Side chains at the interface of a minibinder and a barstar domain protein

A proline in a target loop, with three of the binder's aromatic rings gathered around it, was the most distinctive residue of this site. The target was a barstar (barnase inhibitor) domain-containing protein from Actinosynnema, and its partner was an 83-residue minibinder.

Target sequence: MPLEPFDLTRRTSPWVVCAPREAPLVPAQLSRLREDGGVVRHVDSADLSDAAAAFASFTRLLDLPGPPDCWPALADALRHPHGDWPGETDLAVVLERAHLLRGAPHLPDLVDALCRAGRGAADAVALHFALLVDDGPATDLAPGGDVIGPYLLFG

Starting binder sequence: ESNLKIKVKEENGKLFVILRLEDNYINYMFGPAKNLEELIKELEEALEFIEELKEEGFAKQEDVEKLKEFIKKVKEELEKEKQ

Here is the predicted structure of the unmutated complex.
């Protein structure tokens, strides 16, 4: 069978990817994860409209202990057991409608927390986050502005 | 000939590396990095990923070479900052 250009079952970066909802690559990778005994969870980005909303929504939807009230606490809660996920199987968290986060002031902190969670869990499990967008192949959801300076010398 | 696009974005002192292979429409995000030293570290992880994609048939040697050249230039900028 042909291999996919992204593997949610590996304990390696990238911890966060952004893809069109219709792209078959993400559903295929989620199916592979489930076949290997992993777990998939879903969060709707409409519920992530600011930092406080993000903390409350992740806590509610994933049954996080704590609950987290800052980005480092969120990262910590995501990478340790929560709800009926015991922290011993691979996990993918899908952020639906992530185009709603485009331009949000908290987006860089959110992506930071998700990356830290994945990296922090990697000693034990694969933990990844897939940001799904509805506006076709326009998946540029990158946090922050373009870097201006010497390391932008290349295309 | 390379299909790889490389972006570095910055907000609030956080740098993120964004890779995109035009054929698959996925943005792969690496980071955060607070400085050029950490950025190089994230870029080296990204290179390992692109090399794996090449072995699996989803990236080309040209993509690997483009990222290697980008890393080299960032390393040169780091050395200039030390002067």

All structures were computed, and each mutation's effect was inferred from prediction rather than measured. The proline was target P14, and the rings were binder Y28, F30 and F49. The binder's third strand paired with the target backbone at V16 and C18, while its first strand followed the target loop from A142 to V147. Each variant was made from the best design so far, called the parent sequence, and only improvements were carried forward.

Predicted binding after F to I at position 16 was far worse than that of the parent sequence. From the second strand, phenylalanine had rested against target P108, V111, D112 and P143. Isoleucine only grazed V111, and the neighbouring first strand lost packing too, suggesting that the broad ring supported this whole region.

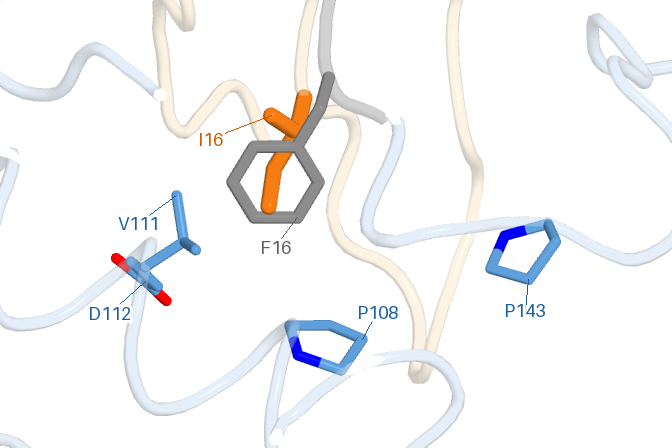
F to I at position 16 near target P108, V111, D112 and P143, with the old side chain gray, the new one orange and target residues blue. The close-ups each come from a single predicted structure, whose polar contacts are dashed; a bond that most other predictions lack is treated as absent in the text.

According to the prediction, F to L at position 30 made the binder much worse at holding the target. This third-strand ring had covered target S13 and P14. The variant could not be placed reliably, perhaps because leucine, although hydrophobic, offered the proline no flat face.

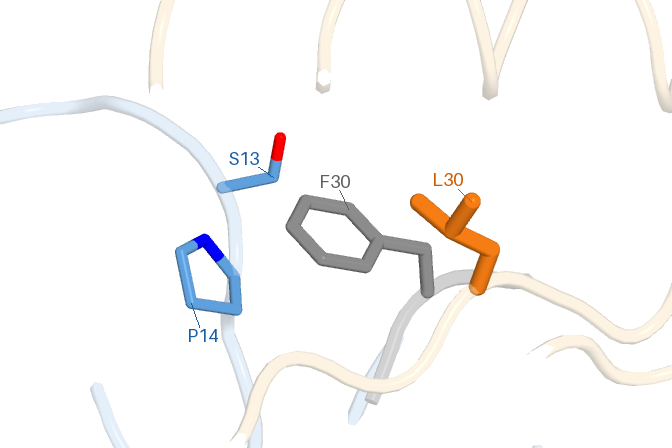
F to L at position 30, overlaid on the earlier pose, with target S13 and P14.

With E to I at position 77, modelled binding deteriorated sharply. The glutamate, in the second helix, had only brushed target P150 and Y151, yet the variant had no dependable pose. Such light contacts did not explain the loss.

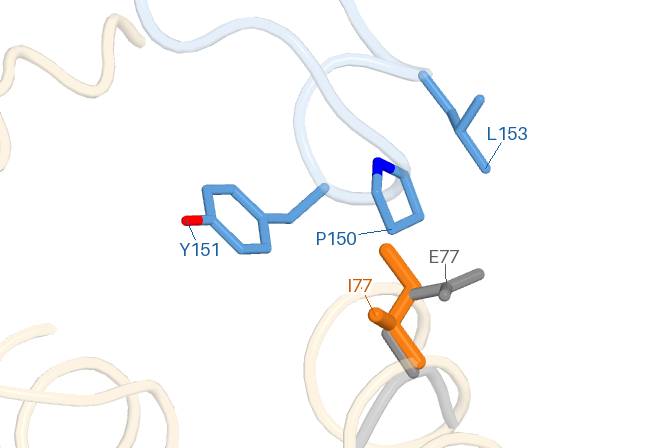
E to I at position 77, overlaid on the earlier pose, with target P150, Y151 and L153.

In the variant with I to M at position 26, predicted recognition of the target was poorer. This loop residue kept its contact with target V17 but exchanged L25 for F6 and A19. The branched isoleucine may have fitted this hydrophobic patch better than flexible methionine.

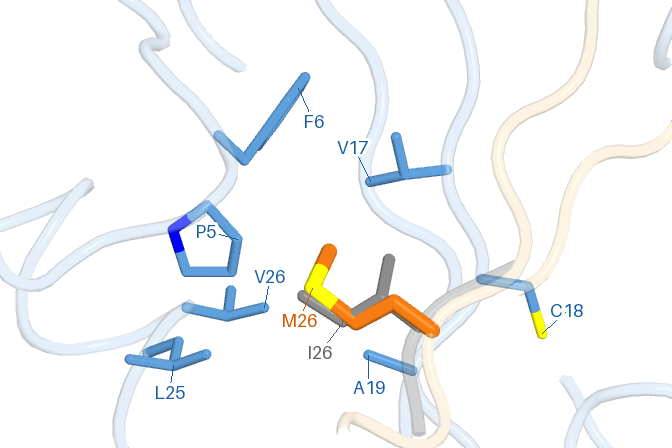
I to M at position 26, with target F6, V17, A19 and L25.

The variant combining E to L at position 10 and F to K at position 30 was expected to bind far less strongly. Binder E10 had made a backbone hydrogen bond to target G145, and binder F30 had lain against the proline. No reliable pose emerged. Trading a ring for a charge was a plausible cause, but the two mutations were not separated.

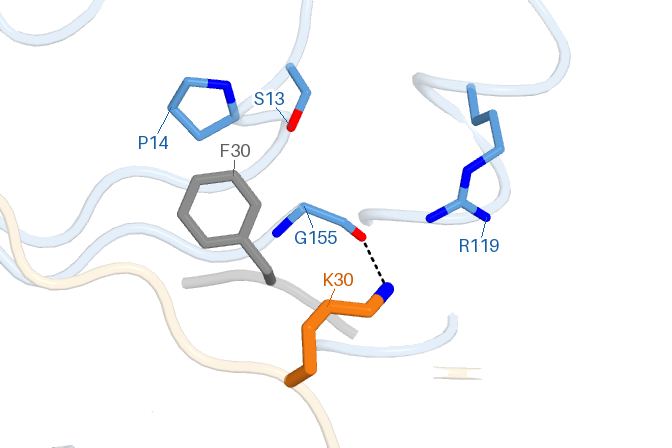
F to K at position 30, with target S13, P14, R119 and G155.

Computed binding after F to W at position 30 was better than that of the parent sequence. Tryptophan preserved the packing against target S13 and P14 and added a hydrogen bond to S13. Elsewhere, binder P32 gained contact with target R116, and binder E77 with target F154. The indole probably suited this loop by combining the aromatic face that leucine lacked with a hydrogen bond donor. This variant became the parent sequence.

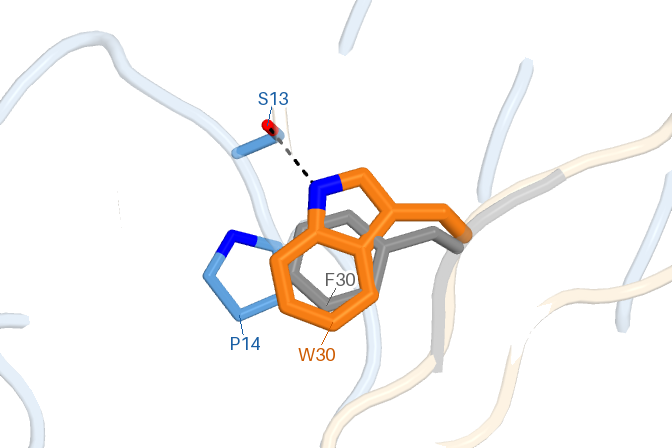
F to W at position 30, with target S13 and P14.

F to L at position 49 was predicted to leave the binder much worse at holding the target. The ring had reached target P14 from the first helix, and without it the binder's placement was uncertain. As at position 30, leucine seemed a poor substitute beside the proline.

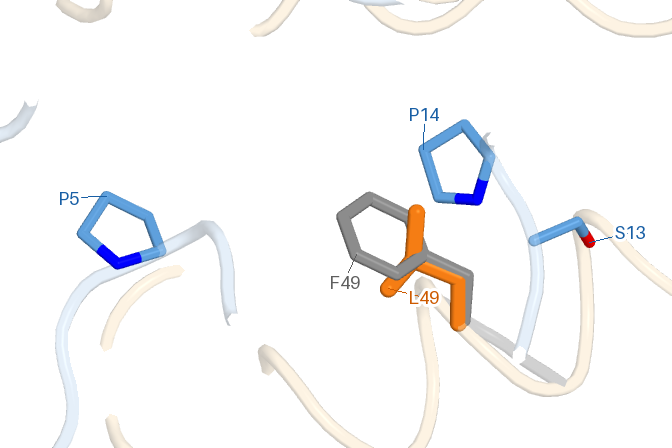
F to L at position 49, overlaid on the earlier pose, with target P5, S13 and P14.

With K to N at position 14, predicted binding fell steeply. The second-strand lysine had formed salt bridges with D109 and D112 on a target helix. Short, neutral asparagine could not supply that charge pairing, which may explain why no convincing complex emerged.

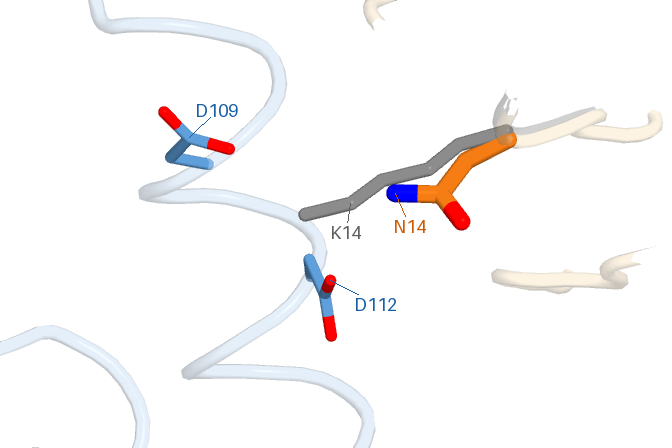
K to N at position 14, overlaid on the earlier pose, with target D109 and D112.

In the variant with E to Y at position 56, modelled recognition was far poorer. The glutamate had leaned on target L3 from the first helix. The binder could no longer be positioned with confidence, a larger effect than that contact readily explained.

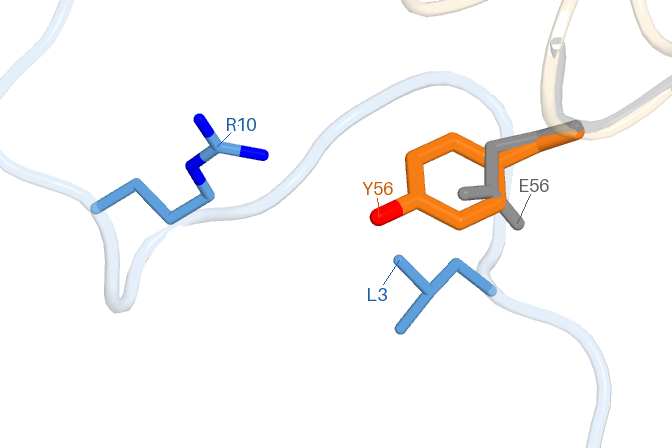
E to Y at position 56, overlaid on the earlier pose, with target L3 and R10.

The variant carrying K to T at position 9 and W to M at position 30 was predicted to bind much less strongly. Binder K9 had stretched along target A142 to D146, forming a salt bridge with the aspartate, while binder W30 had engaged target S13 and P14. The new pose was unresolved, and losing the charge, the ring or both could have been responsible.

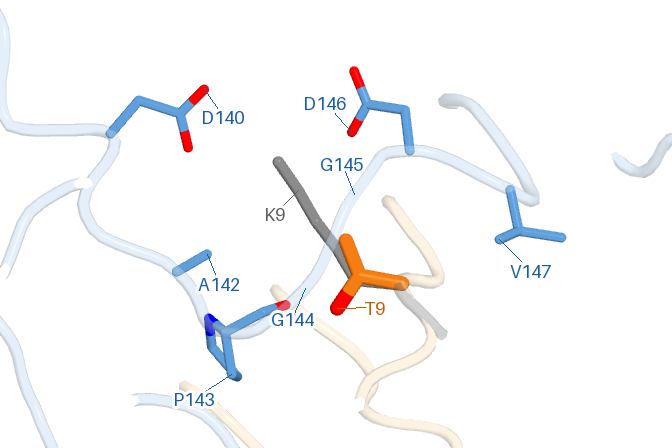
K to T at position 9, overlaid on the earlier pose, with target A142 through V147.

Expected binding after K to Q at position 9 and L to G at position 53 was far below that of the parent sequence. Glutamine removed the charge facing target D146. Glycine removed the side chain that had touched target P5 and may also have loosened the first helix. No trustworthy pose was found, and neither mutation could be singled out.

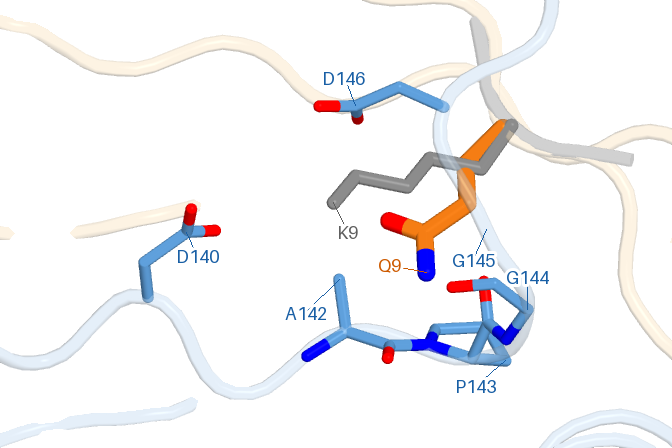
K to Q at position 9, overlaid on the earlier pose, with target A142 through D146.

According to the prediction, K to L at position 7 with Y to T at position 28 greatly weakened the binder's hold. Binder K7 had formed a salt bridge with target D140. Binder Y28 had nestled among target F6, P14 and V17 and hydrogen bonded to the backbone of P5. Threonine was probably too short to do the same, although the paired mutation and an uncertain pose left the cause open.

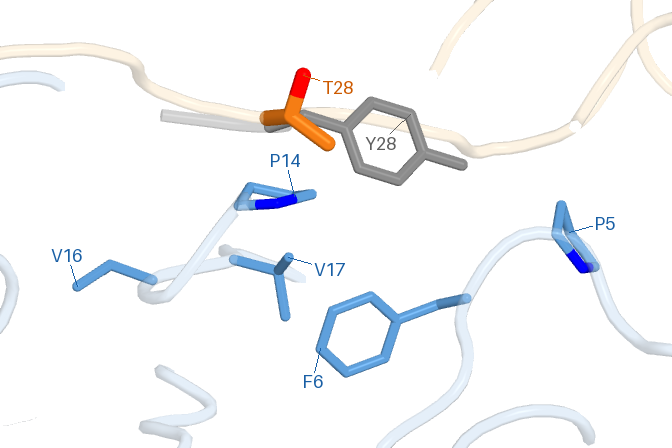
Y to T at position 28, overlaid on the earlier pose, with target P5, F6, P14 and V17.

With E to K at position 42 and F to I at position 58, computed binding deteriorated greatly. The binder adopted a different pose. Position 42, in the first helix, switched its salt bridge from target R119 to D112, consistent with its reversed charge. Loop position 58 kept target L3 but lost E4 and P5. A new salt bridge therefore did not guarantee a better interface.

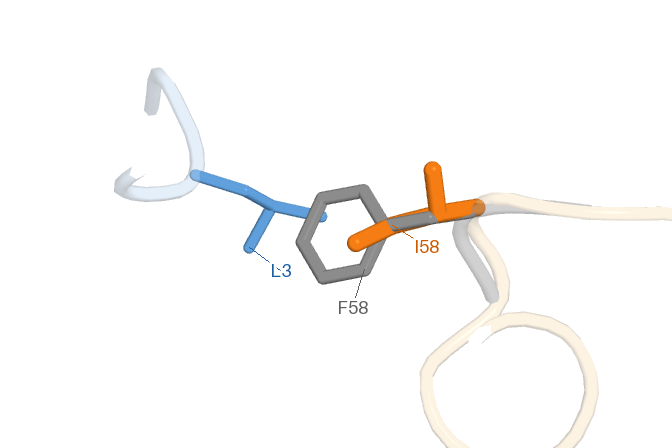
F to I at position 58 beside target L3, with the old binder overlaid on the new pose.

In the variant with K to D at position 9 and E to D at position 52, predicted recognition was much poorer. No pose was well supported. Aspartate at position 9 may have repelled target D146, while shortening the first-helix glutamate may have strained its salt bridge to target R10.

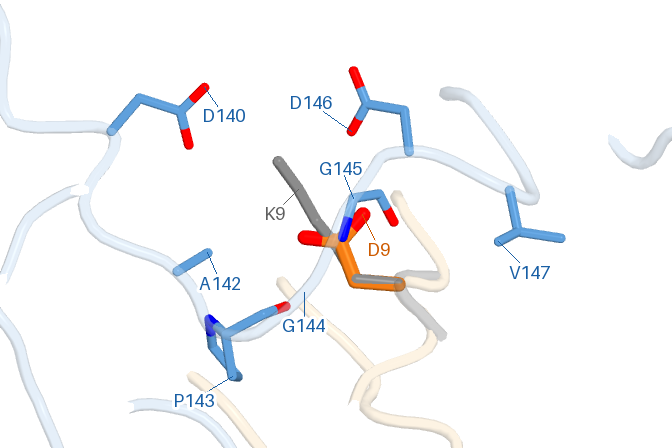
K to D at position 9, overlaid on the earlier pose, with target D140 and A142 through V147.

The variant pairing K to E at position 9 with N to L at position 27 was expected to bind far more weakly. An acid again replaced the partner of target D146. Binder N27, in the third strand, had hydrogen bonded to the backbones of target C18 and T139, and leucine's side chain could make no such bonds. Placement was unreliable, and either mutation could have contributed.

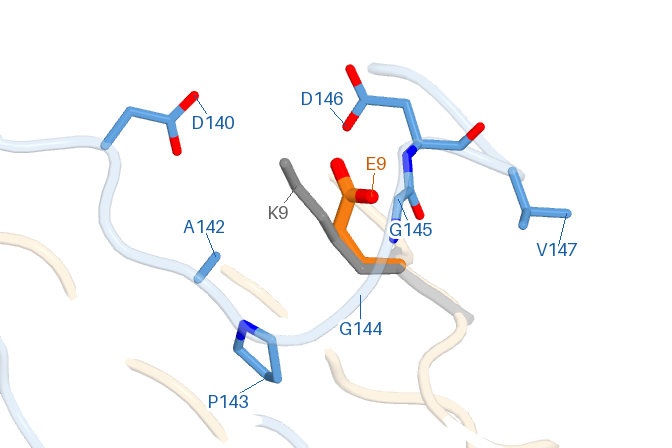
K to E at position 9, overlaid on the earlier pose, with target D140 and A142 through V147.

Modelled binding after K to Y at position 14 and E to W at position 52 was far worse than that of the parent sequence. Tyrosine gave up the salt bridges to target D109 and D112 and found no lasting contact. Tryptophan traded the bridge to target R10 for packing against F6, D7 and R10. Binder K9, E10 and F16 also lost interactions with the target's P143 to D146 stretch. Added bulk apparently could not make up for these losses.

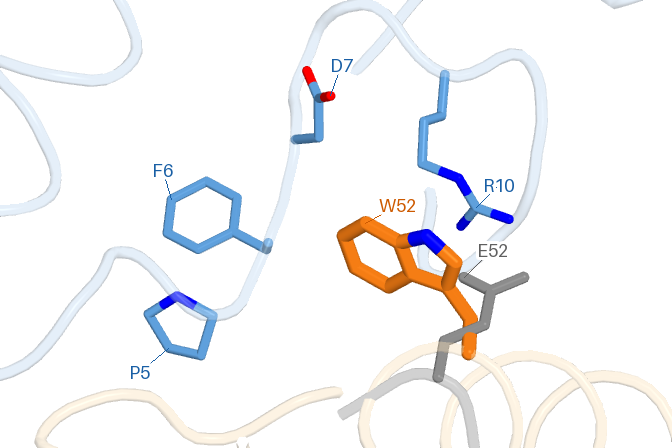
E to W at position 52, with target P5, F6, D7 and R10.

I to G at position 26 with F to K at position 58 made the binder much worse at holding the target in the prediction. Both loop residues had supplied hydrophobic packing, the isoleucine against target V17 and L25 and the phenylalanine against L3, E4 and P5. Losing either surface might explain why the binder found no clear placement.

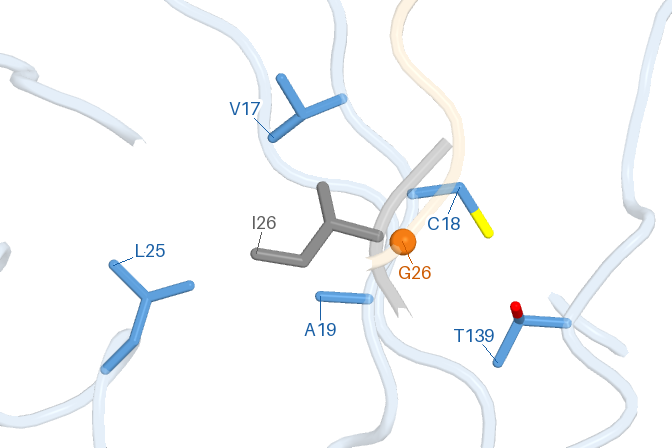
I to G at position 26, overlaid on the earlier pose, with target V17, A19 and L25.

With E to K at position 52 and E to Y at position 56, predicted binding dropped sharply. The glutamates had met target R10 and L3, respectively, and the new pose was doubtful. Lysine might have repelled R10, but the tyrosine mutation had already caused a large loss alone, so the cost of reversing the charge remained unknown.

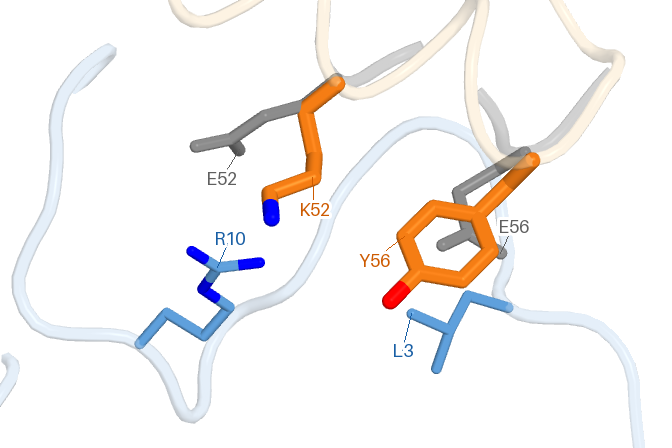
E to K at position 52 and E to Y at position 56, overlaid on the earlier pose, with target L3 and R10.

In the variant with K to R at position 9 and K to R at position 14, predicted recognition was better. Binder R9 kept the salt bridge to target D146 and exchanged some packing for hydrogen bonds to the backbones of P143 and G144. Binder R14 kept the bridges to target D109 and D112, and its packing shifted from D112 to P108 and D109. Binder N27 also gained a hydrogen bond to the backbone of target L141, and binder M29 reached target V111 and P143. Arginine probably helped by retaining the charge while offering more hydrogen bond donors, although neither mutation was tested alone. Both were kept.

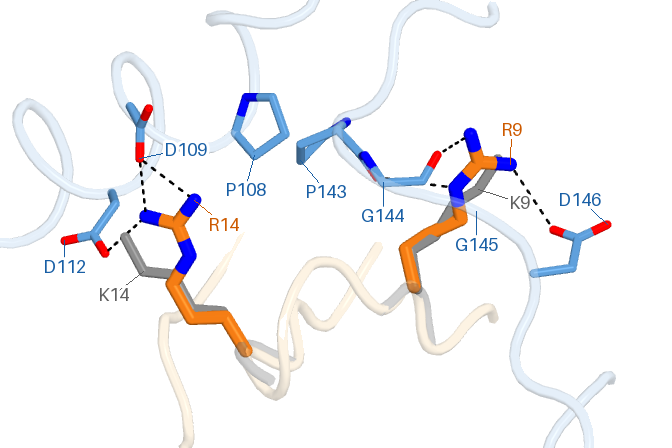
K to R at positions 9 and 14, with target P108, D109, D112 and P143 through D146.

The best design thus carried F to W at position 30 and K to R at positions 9 and 14. Its predicted binding was far better than that of the starting binder, and its interface was modelled with confidence.

Final binder sequence: ESNLKIKVREENGRLFVILRLEDNYINYMWGPAKNLEELIKELEEALEFIEELKEEGFAKQEDVEKLKEFIKKVKEELEKEKQ

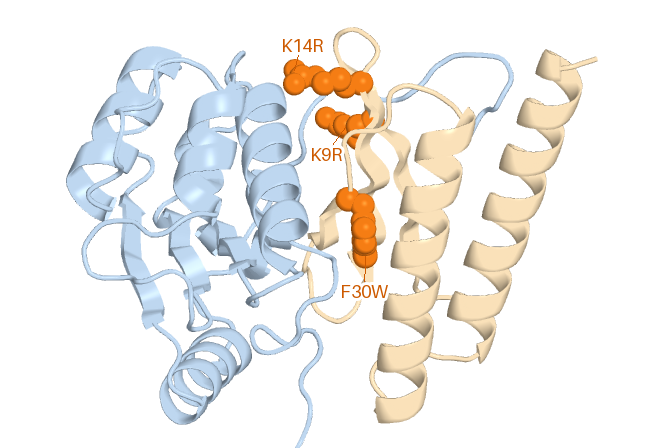
The whole final complex, with the target pale blue, the binder pale orange and side chains that differ from the start as orange spheres.

Overall, the predictions favored a binder that paired its third strand with the target backbone and surrounded target P14 with aromatic rings: tyrosine at position 28, tryptophan at 30 and phenylalanine at 49. They also favored phenylalanine at 16, between the target's helix and P143, and isoleucine over methionine at 26. Charges were best matched by arginines at 9 and 14, facing target D146, D109 and D112, and by glutamates at 42 and 52, facing target R119 and R10. The evidence for positions 9, 28, 42 and 52, as for the phenylalanine at 58, came only from paired mutations and was less certain.

The predictions disfavored aliphatic replacements for the rings at 16, 30 and 49, and variants that removed or reversed the positive charges at 9 and 14. They also disfavored tyrosine at 56 and isoleucine at 77, where the original glutamates fared far better despite their modest contacts.